# Fitting a minibinder to a Dyadobacter restriction endonuclease

A binder for this site on a restriction endonuclease from Dyadobacter faces a mixed surface. Leucine-rich helices and hydrophobic strands lie among acidic and basic side chains, so the binder must cover the oily patches while accommodating the charges beside them. All structures and binding outcomes here are computed predictions, and none is measured.

Target sequence: MADFDFSTLNSSDLEKLVGDLLNAKHRALGDHIEFKTFKDGKDKGIDLLYSTKDSEYEIVGQVKHYYRSGYKALATHLKKTEAEKVNRLRPKKYLFATSVDLSVANTEEIRDIFHPYLNSADILGKAQINAP

The starting binder, a three-helix minibinder of 64 residues: SIERIVKRFYRDMEKAKTKKSMLRVFRKFLRDIRREARKNGNEELEYTAAKLLIVILAQEEALQ

A model of the two together, with the target as the first chain:
């Protein structure tokens, strides 16, 4: 068991706990699914989680939008860095989520950045993430 | 409290023997953490729980 102080669980602790246990449970169930995270430094707060399965890749990505320069800088980073990672994996399913409210134009741009792996229905902005 | 939620999560996860039940336990756990974080004004934890919850929901959908 990881040495978490459960009374003061922070976001980093939660990510590690969930990732480690999810991977262990998938292994115990005979799945070859592995979840990994990628971060580009503290200020960006961008995470990408992905999984692999024996003959198929499933990728679930999350982006913690944190840029002071706004959406445009985020979109540039997605184009230059994250899209290439997704293209190499050729996922069966890709999901993108962010804590920032997305306009229709933002949503369309993100869909296009990850074409053909991302459908508009799988782009979740702040309102969709916070739904009960 | 966070501590109670985590203890229940570990207890329930020990009983989960299928992928479906395992994902269901993760979903409940993350919803409980998100709710508690929101109540306590912990925006970073709330957001992290929300994004992890999306990952779990996507896996549940793939089982369907």
């Amino acid at each position: 068991m990881a040495d978490f102080d459960f009374s003061t669980l922070n976001s980093s602790d939660l990510e590690k706990l969930v990732g480690d246990l999810l991977n262990a449970k998938h292994r115990a169930l005979g799945d070859h699914i592995e979840f990994k995270t990628f971060k580009d430094g503290k200020d960006k707060g961008i995470d990408l989680l992905y999984s692999t399965k024996d003959s198929e890749y499933e990728i679930v990505g999350q982006v913690k939008h944190y840029y002071r320069s706004g959406y445009k800088a985020l979109a540039t980073h997605l184009k230059k860095t994250e899209a290439e990672k997704v293209n190499r994996l050729r996922p069966k399913k890709y999901l993108f989520a962010t804590s920032v409210d997305l306009s229709v134009a933002n949503t369309e741009e993100i869909r296009d950045i990850f074409h053909p792996y991302l459908n508009s229905a799988d782009i979740l902005g702040k309102a969709q993430i916070n739904a009960p | 409290s966070i501590e109670r939620i985590v203890k229940r999560f570990y207890r329930d996860m020990e009983k989960a023997k299928t992928k479906k039940s395992m994902l269901r336990v993760f979903r409940k756990f993350l919803r409980d953490i998100r709710r508690e974080a929101r109540k306590n004004g912990n925006e970073e934890l709330e957001y992290t729980a929300a994004k992890l919850l999306i990952v779990i929901l996507a896996q549940e959908e793939a089982l369907q």

Each mutant is built on and compared with the reference, meaning the best design so far. Edits are always in the binder.

Mutant 1. When I2→Y/K19→S/I54→M is introduced into the starting design, predicted binding improves. In helix 1, Y2 keeps the isoleucine's contact with target L9 and adds target F6. In helix 2, S19 replaces a salt bridge to target D31 with a hydrogen bond and gives up packing on target H26. In helix 3, I54 only grazes the target, whereas the longer, flexible methionine reaches target strand residues V63 and A97. Added hydrophobic contact may explain the gain, but no single edit can be credited. All three enter the reference.

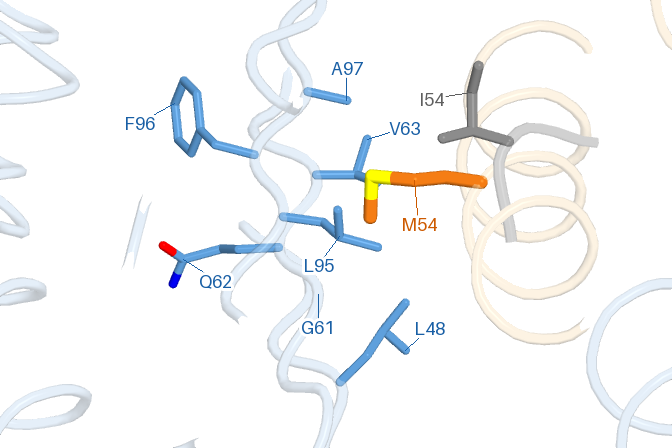
Binder edit I54→M near target V63, L95 and A97, with the old side chain gray, the new one orange and target residues blue. The close-ups each come from a single predicted structure, whose polar contacts are dashed; only those that persist from model to model count as bonds in the text.

Mutant 2. The M22→N variant is predicted to bind far less strongly than the reference. M22, in helix 2, lies against L22, K25, H26 and L29 of a target helix. With asparagine there, no reliable bound arrangement emerges, so new contacts cannot be described. A short polar amide is probably a poor substitute on this largely nonpolar patch. M22 stays.

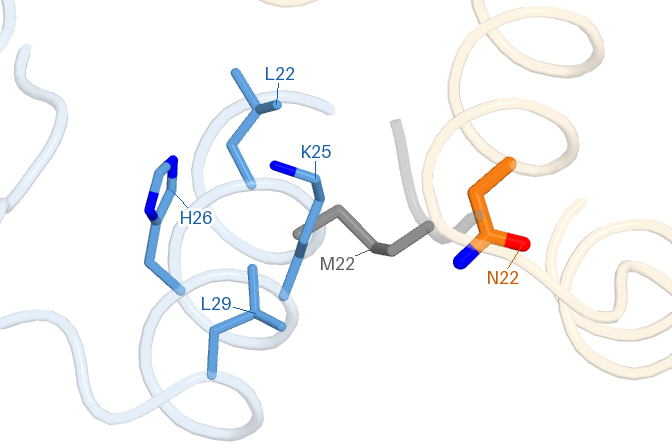
Binder edit M22→N with target L22, K25, H26 and L29.

Mutant 3. Judged against the reference, F26→A/F29→A/N42→D has a looser modelled hold on the target. In helix 2, F26 covers target V18, L21 and L22, and F29 covers target L14 and L17. A26 scarcely reaches target L22, and A29 makes no lasting contact. Loop position 42 only brushes target L9, before and after. Helix 1 picks up contacts with target L17 and L21, apparently too little to replace the rings. Lost aromatic packing is the likely cause, though the edits are not separated here. None is kept.

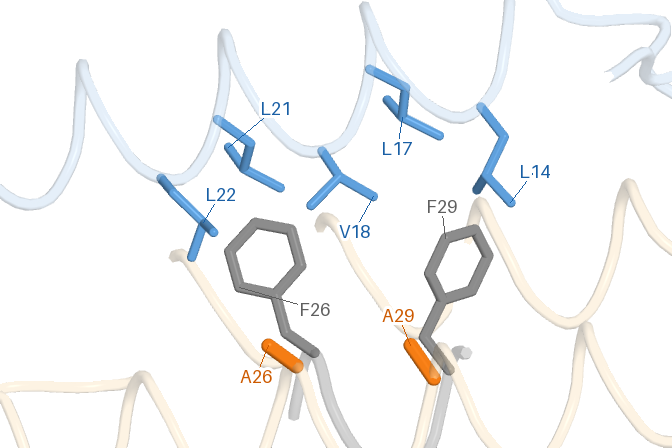
Binder edits F26→A/F29→A with target L14, L17, V18, L21 and L22.

Mutant 4. For Q59→M, the computed verdict is that binding worsens. Q59, late in helix 3, packs against target L22 and I33 and hydrogen-bonds to target H26. Methionine contacts target L22, F35 and L49 but cannot replace that bond. The polar link seems to be worth more than the new hydrophobic contacts, and glutamine stays.

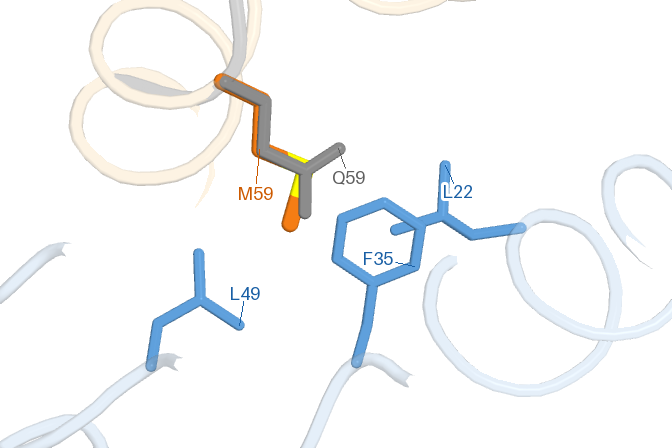
Binder edit Q59→M with target L22, F35 and L49, the old binder laid onto the new pose.

Mutant 5. The predicted effect of A58→L on binding is favorable. In helix 3, alanine touches only target L95. Leucine extends across the target's strands, meeting G61, Q62, L95, F96 and A97, as well as L124 in a loop. Binder L57 also gains contact with target I129. The larger side chain appears to fill hydrophobic space that a methyl group leaves empty. L58 joins the reference.

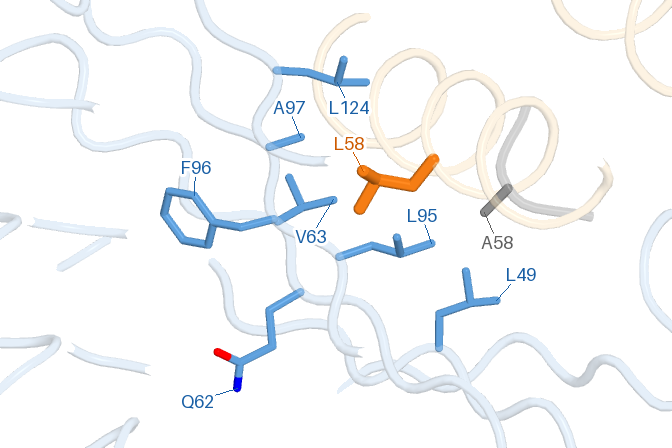
Binder edit A58→L with target Q62, V63, L95, F96, A97 and L124.

Mutant 6. Introducing E44→Y leaves predicted binding essentially unchanged. Near the start of helix 3, E44 rests against target S11, and Y44 makes a backbone hydrogen bond to the same residue. Such a bond needs no particular side chain, and the ring finds no packing partner, which may be why it adds nothing. The reference keeps E44.

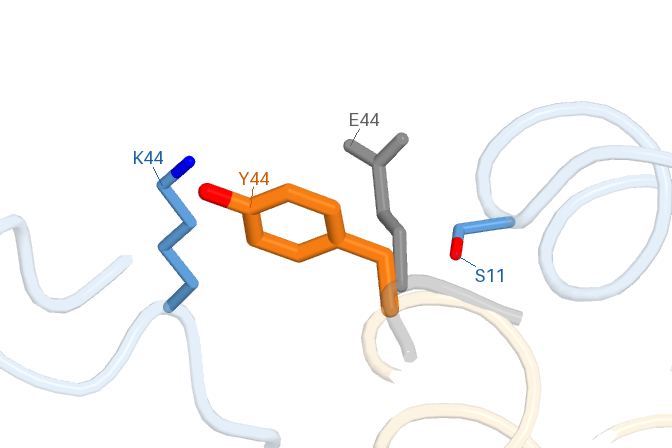
Binder edit E44→Y with target S11 and K44.

Mutant 7. The S19→T variant is expected to bind about as strongly as the reference. Threonine preserves serine's hydrogen bond to target D31 and adds some packing against it. Either small hydroxyl side chain seems to suit this loop aspartate, with little gained from the extra methyl group. S19 remains.

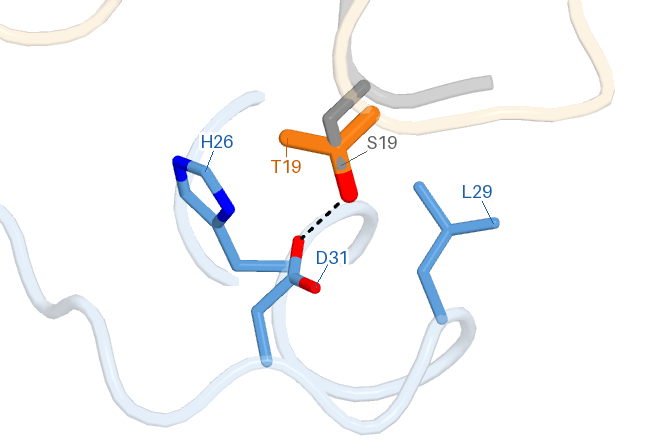
Binder edit S19→T with target H26, L29 and D31.

Mutant 8. Compared with the reference, the M54→R variant's predicted grip is looser. M54 by now sits among target V63, H65, A97, T98, S99 and I129. Arginine goes elsewhere, lying against target L95 and L124, hydrogen-bonding to the backbone of target A121 and forming a salt bridge with target D122. The binder shifts on the target, and its Y2, R31 and L57 each lose a contact. The salt bridge apparently cannot repay the vacated pocket and the displacement. M54 stays.

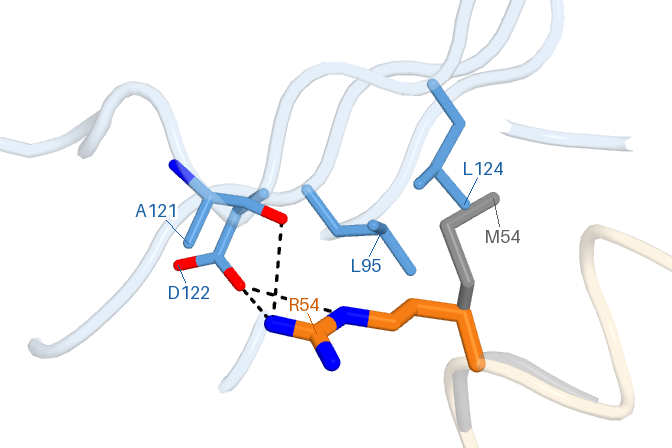
Binder edit M54→R with target L95, A121, D122 and L124, the old binder laid onto the new pose.

Mutant 9. The computed verdict on K51→E is improved binding. In the middle of helix 3, K51 forms a salt bridge with target E15. Glutamate loses it and puts a like charge nearby, which would normally be a penalty. However, E51 packs against target I46 and H65, and binder Y47 gains a backbone hydrogen bond to target H65. These contacts may outweigh the repulsion, although they explain the result only in part. E51 is carried forward.

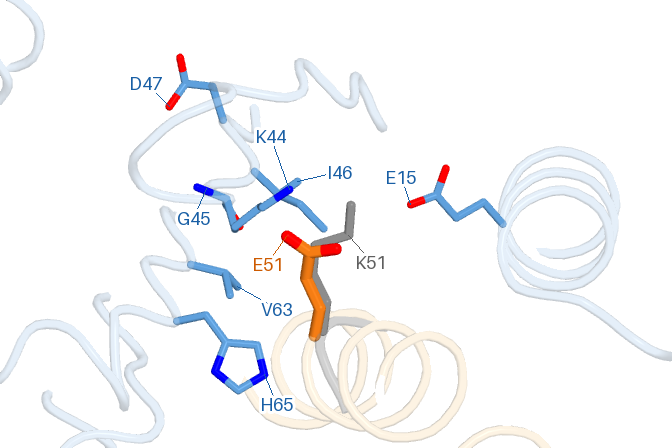
Binder edit K51→E with target E15, K44, I46, D47 and H65.

Mutant 10. On its own, F26→A has a strongly unfavorable effect on predicted binding. The ring's coverage of target V18, L21 and L22 again shrinks to a glancing touch on L22. Binder Y10 and M13 pick up target L21, without rescuing the design. This isolates one edit from mutant 3, though on a later reference, and suggests that F26 is a hydrophobic anchor in its own right. It is retained.

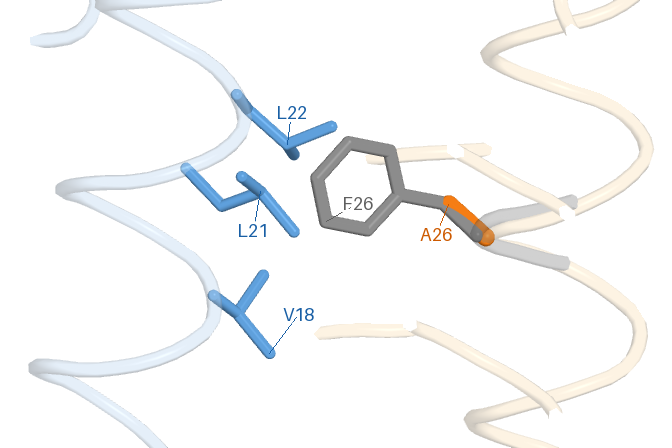
Binder edit F26→A with target V18, L21 and L22.

Mutant 11. When S19→W/F29→R/R31→Y is introduced into helix 2, modelled binding is greatly weakened. W19 trades the hydrogen bond to target D31 for packing on target H26, L29 and I33, while binder M22 loses its contacts with the first two. R29 abandons the phenylalanine's place on target L14 and L17, and Y31 loses the arginine's hydrogen bond to the backbone of target A131. Neither finds a stable partner. Crowding by tryptophan, a charge facing leucines and the lost bonds could all contribute. All three edits are dropped.

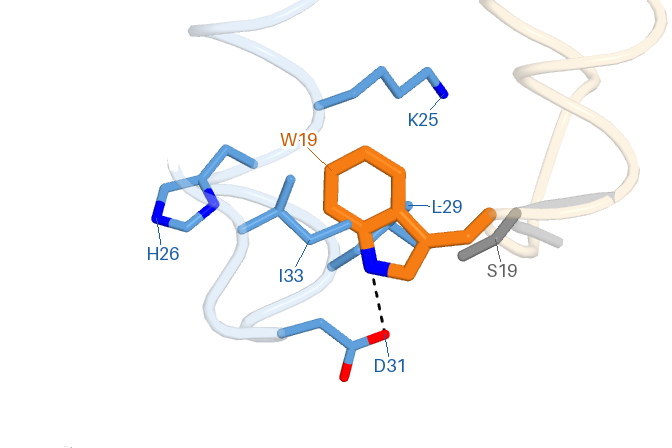
Binder edit S19→W with target K25, H26, L29, D31 and I33.

Mutant 12. Made on the current reference, the Q59→M variant is predicted to bind far less strongly. Methionine now lies against target L22, F35 and L48, and the hydrogen bond to target H26 is again missing. The same loss in two backgrounds supports a need for a polar partner for that histidine, though the contacts do not explain why the penalty is larger here. Q59 stays.

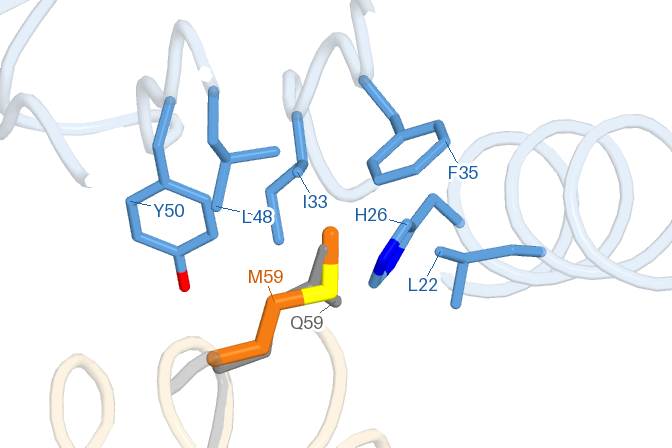
Binder edit Q59→M with target L22, H26, I33, F35 and L48.

Mutant 13. Judged against the reference, L52→I gives a looser computed hold. In helix 3, both isomers pack against target L14, E15 and V18, so the contacts do not account for the difference. Isoleucine branches closer to the backbone, which might fit less well or make the helix less stable. L52 is kept.

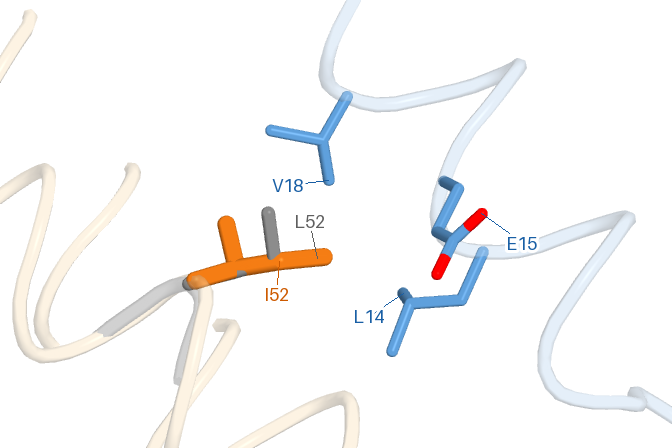
Binder edit L52→I with target L14, E15 and V18.

Mutant 14. For M54→L, the verdict is worse predicted binding. Leucine keeps the contacts with target V63, A97, T98, S99 and I129 but no longer reaches target H65. Binder R34 also loses its hydrogen bond to target N130. Taken with the earlier isoleucine and arginine, this suggests a pocket suited to a long, unbranched, uncharged side chain. M54 remains.

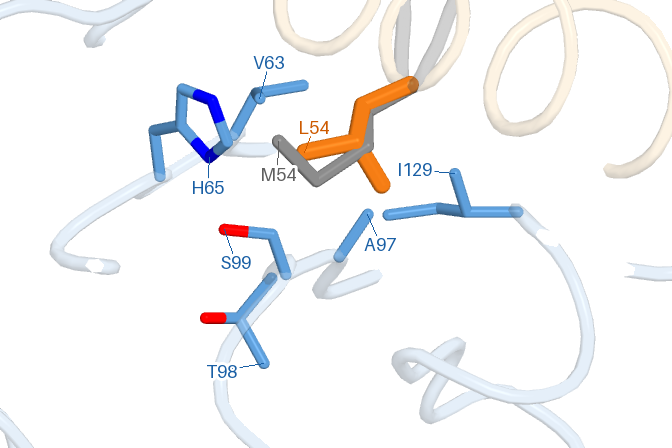
Binder edit M54→L with target V63, H65, A97, T98, S99 and I129.

Mutant 15. The expected effect of A62→R on binding is unfavorable. Near the end of helix 3, alanine sits against target Y50. Arginine instead lies on target I33 and I59 without forming a salt bridge, and binder L58 loses contact with target G61. A bulky charged group among nonpolar residues may disturb the neighboring packing. A62 stays.

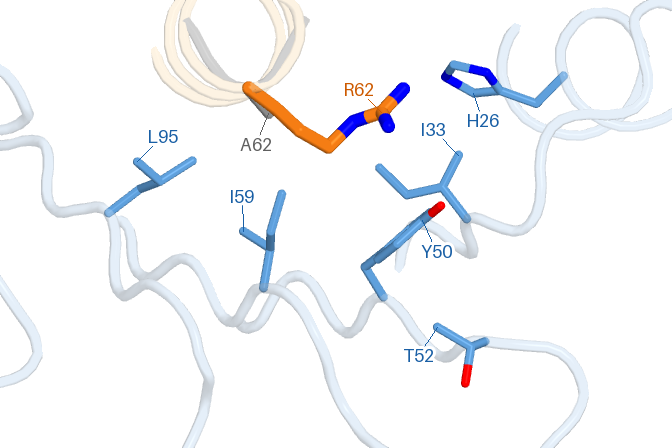
Binder edit A62→R with target H26, I33, Y50, I59 and L95.

Mutant 16. With E61→R introduced into the reference, predicted binding improves. E61, toward the end of helix 3, holds a negative charge close to target D122. Arginine forms a salt bridge with that aspartate and packs against it and target A121, plausibly turning repulsion into attraction. Unlike R54 in mutant 8, it reaches D122 without vacating a hydrophobic pocket. R61 is kept.

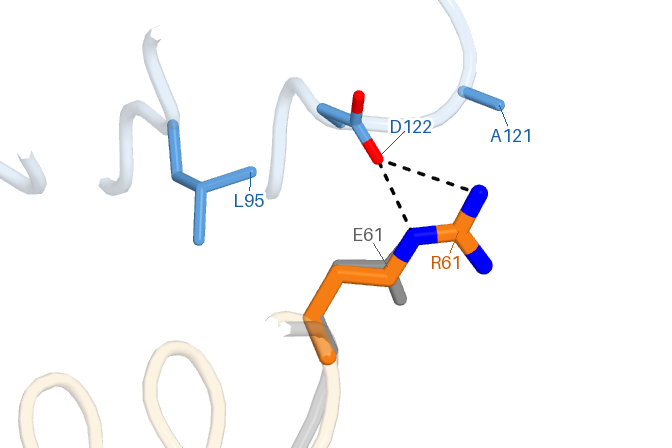
Binder edit E61→R with target L95, A121 and D122.

The best design overall is mutant 16, which carries I2→Y/K19→S/K51→E/I54→M/A58→L/E61→R. Its modelled interface is confident, and it is predicted to bind far better than the starting design.

Final sequence: SYERIVKRFYRDMEKAKTSKSMLRVFRKFLRDIRREARKNGNEELEYTAAELLMVILLQERALQ

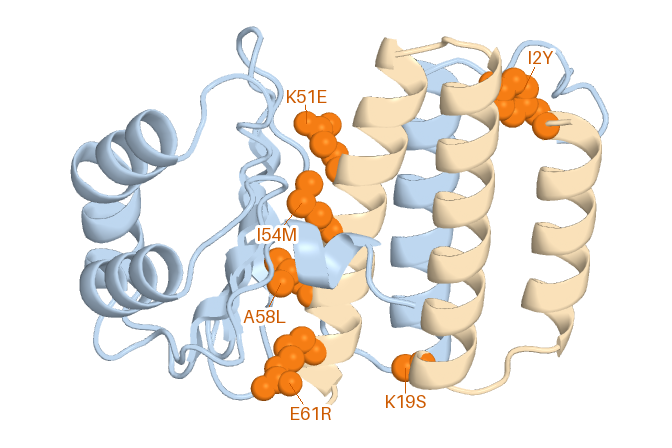
The whole final complex, with the target pale blue, the binder pale orange and side chains that differ from the start as orange spheres.

The predictions favor a binder that covers two hydrophobic surfaces. On the target helix running from L14 to L29, they favor binder M22, an aromatic ring at 26 and leucine at 52. Binder F29 packs there too, although it is never changed alone. On the target strands around V63, L95 and A97, they favor a flexible methionine at binder position 54 and a leucine at 58.

Around these surfaces, the favored polar partners are binder Q59 for target H26 and binder R61 for target D122. Serine and threonine serve about equally at binder position 19, facing target D31. Glutamate is preferred to lysine at binder position 51 despite nearby target E15, so charge pairing alone is an unreliable guide.

In the binder, the predictions argue against small or polar replacements for the anchors at 22 and 26, methionine at 59, arginine at 54 or 62, and seemingly conservative swaps such as isoleucine at 52 or leucine at 54.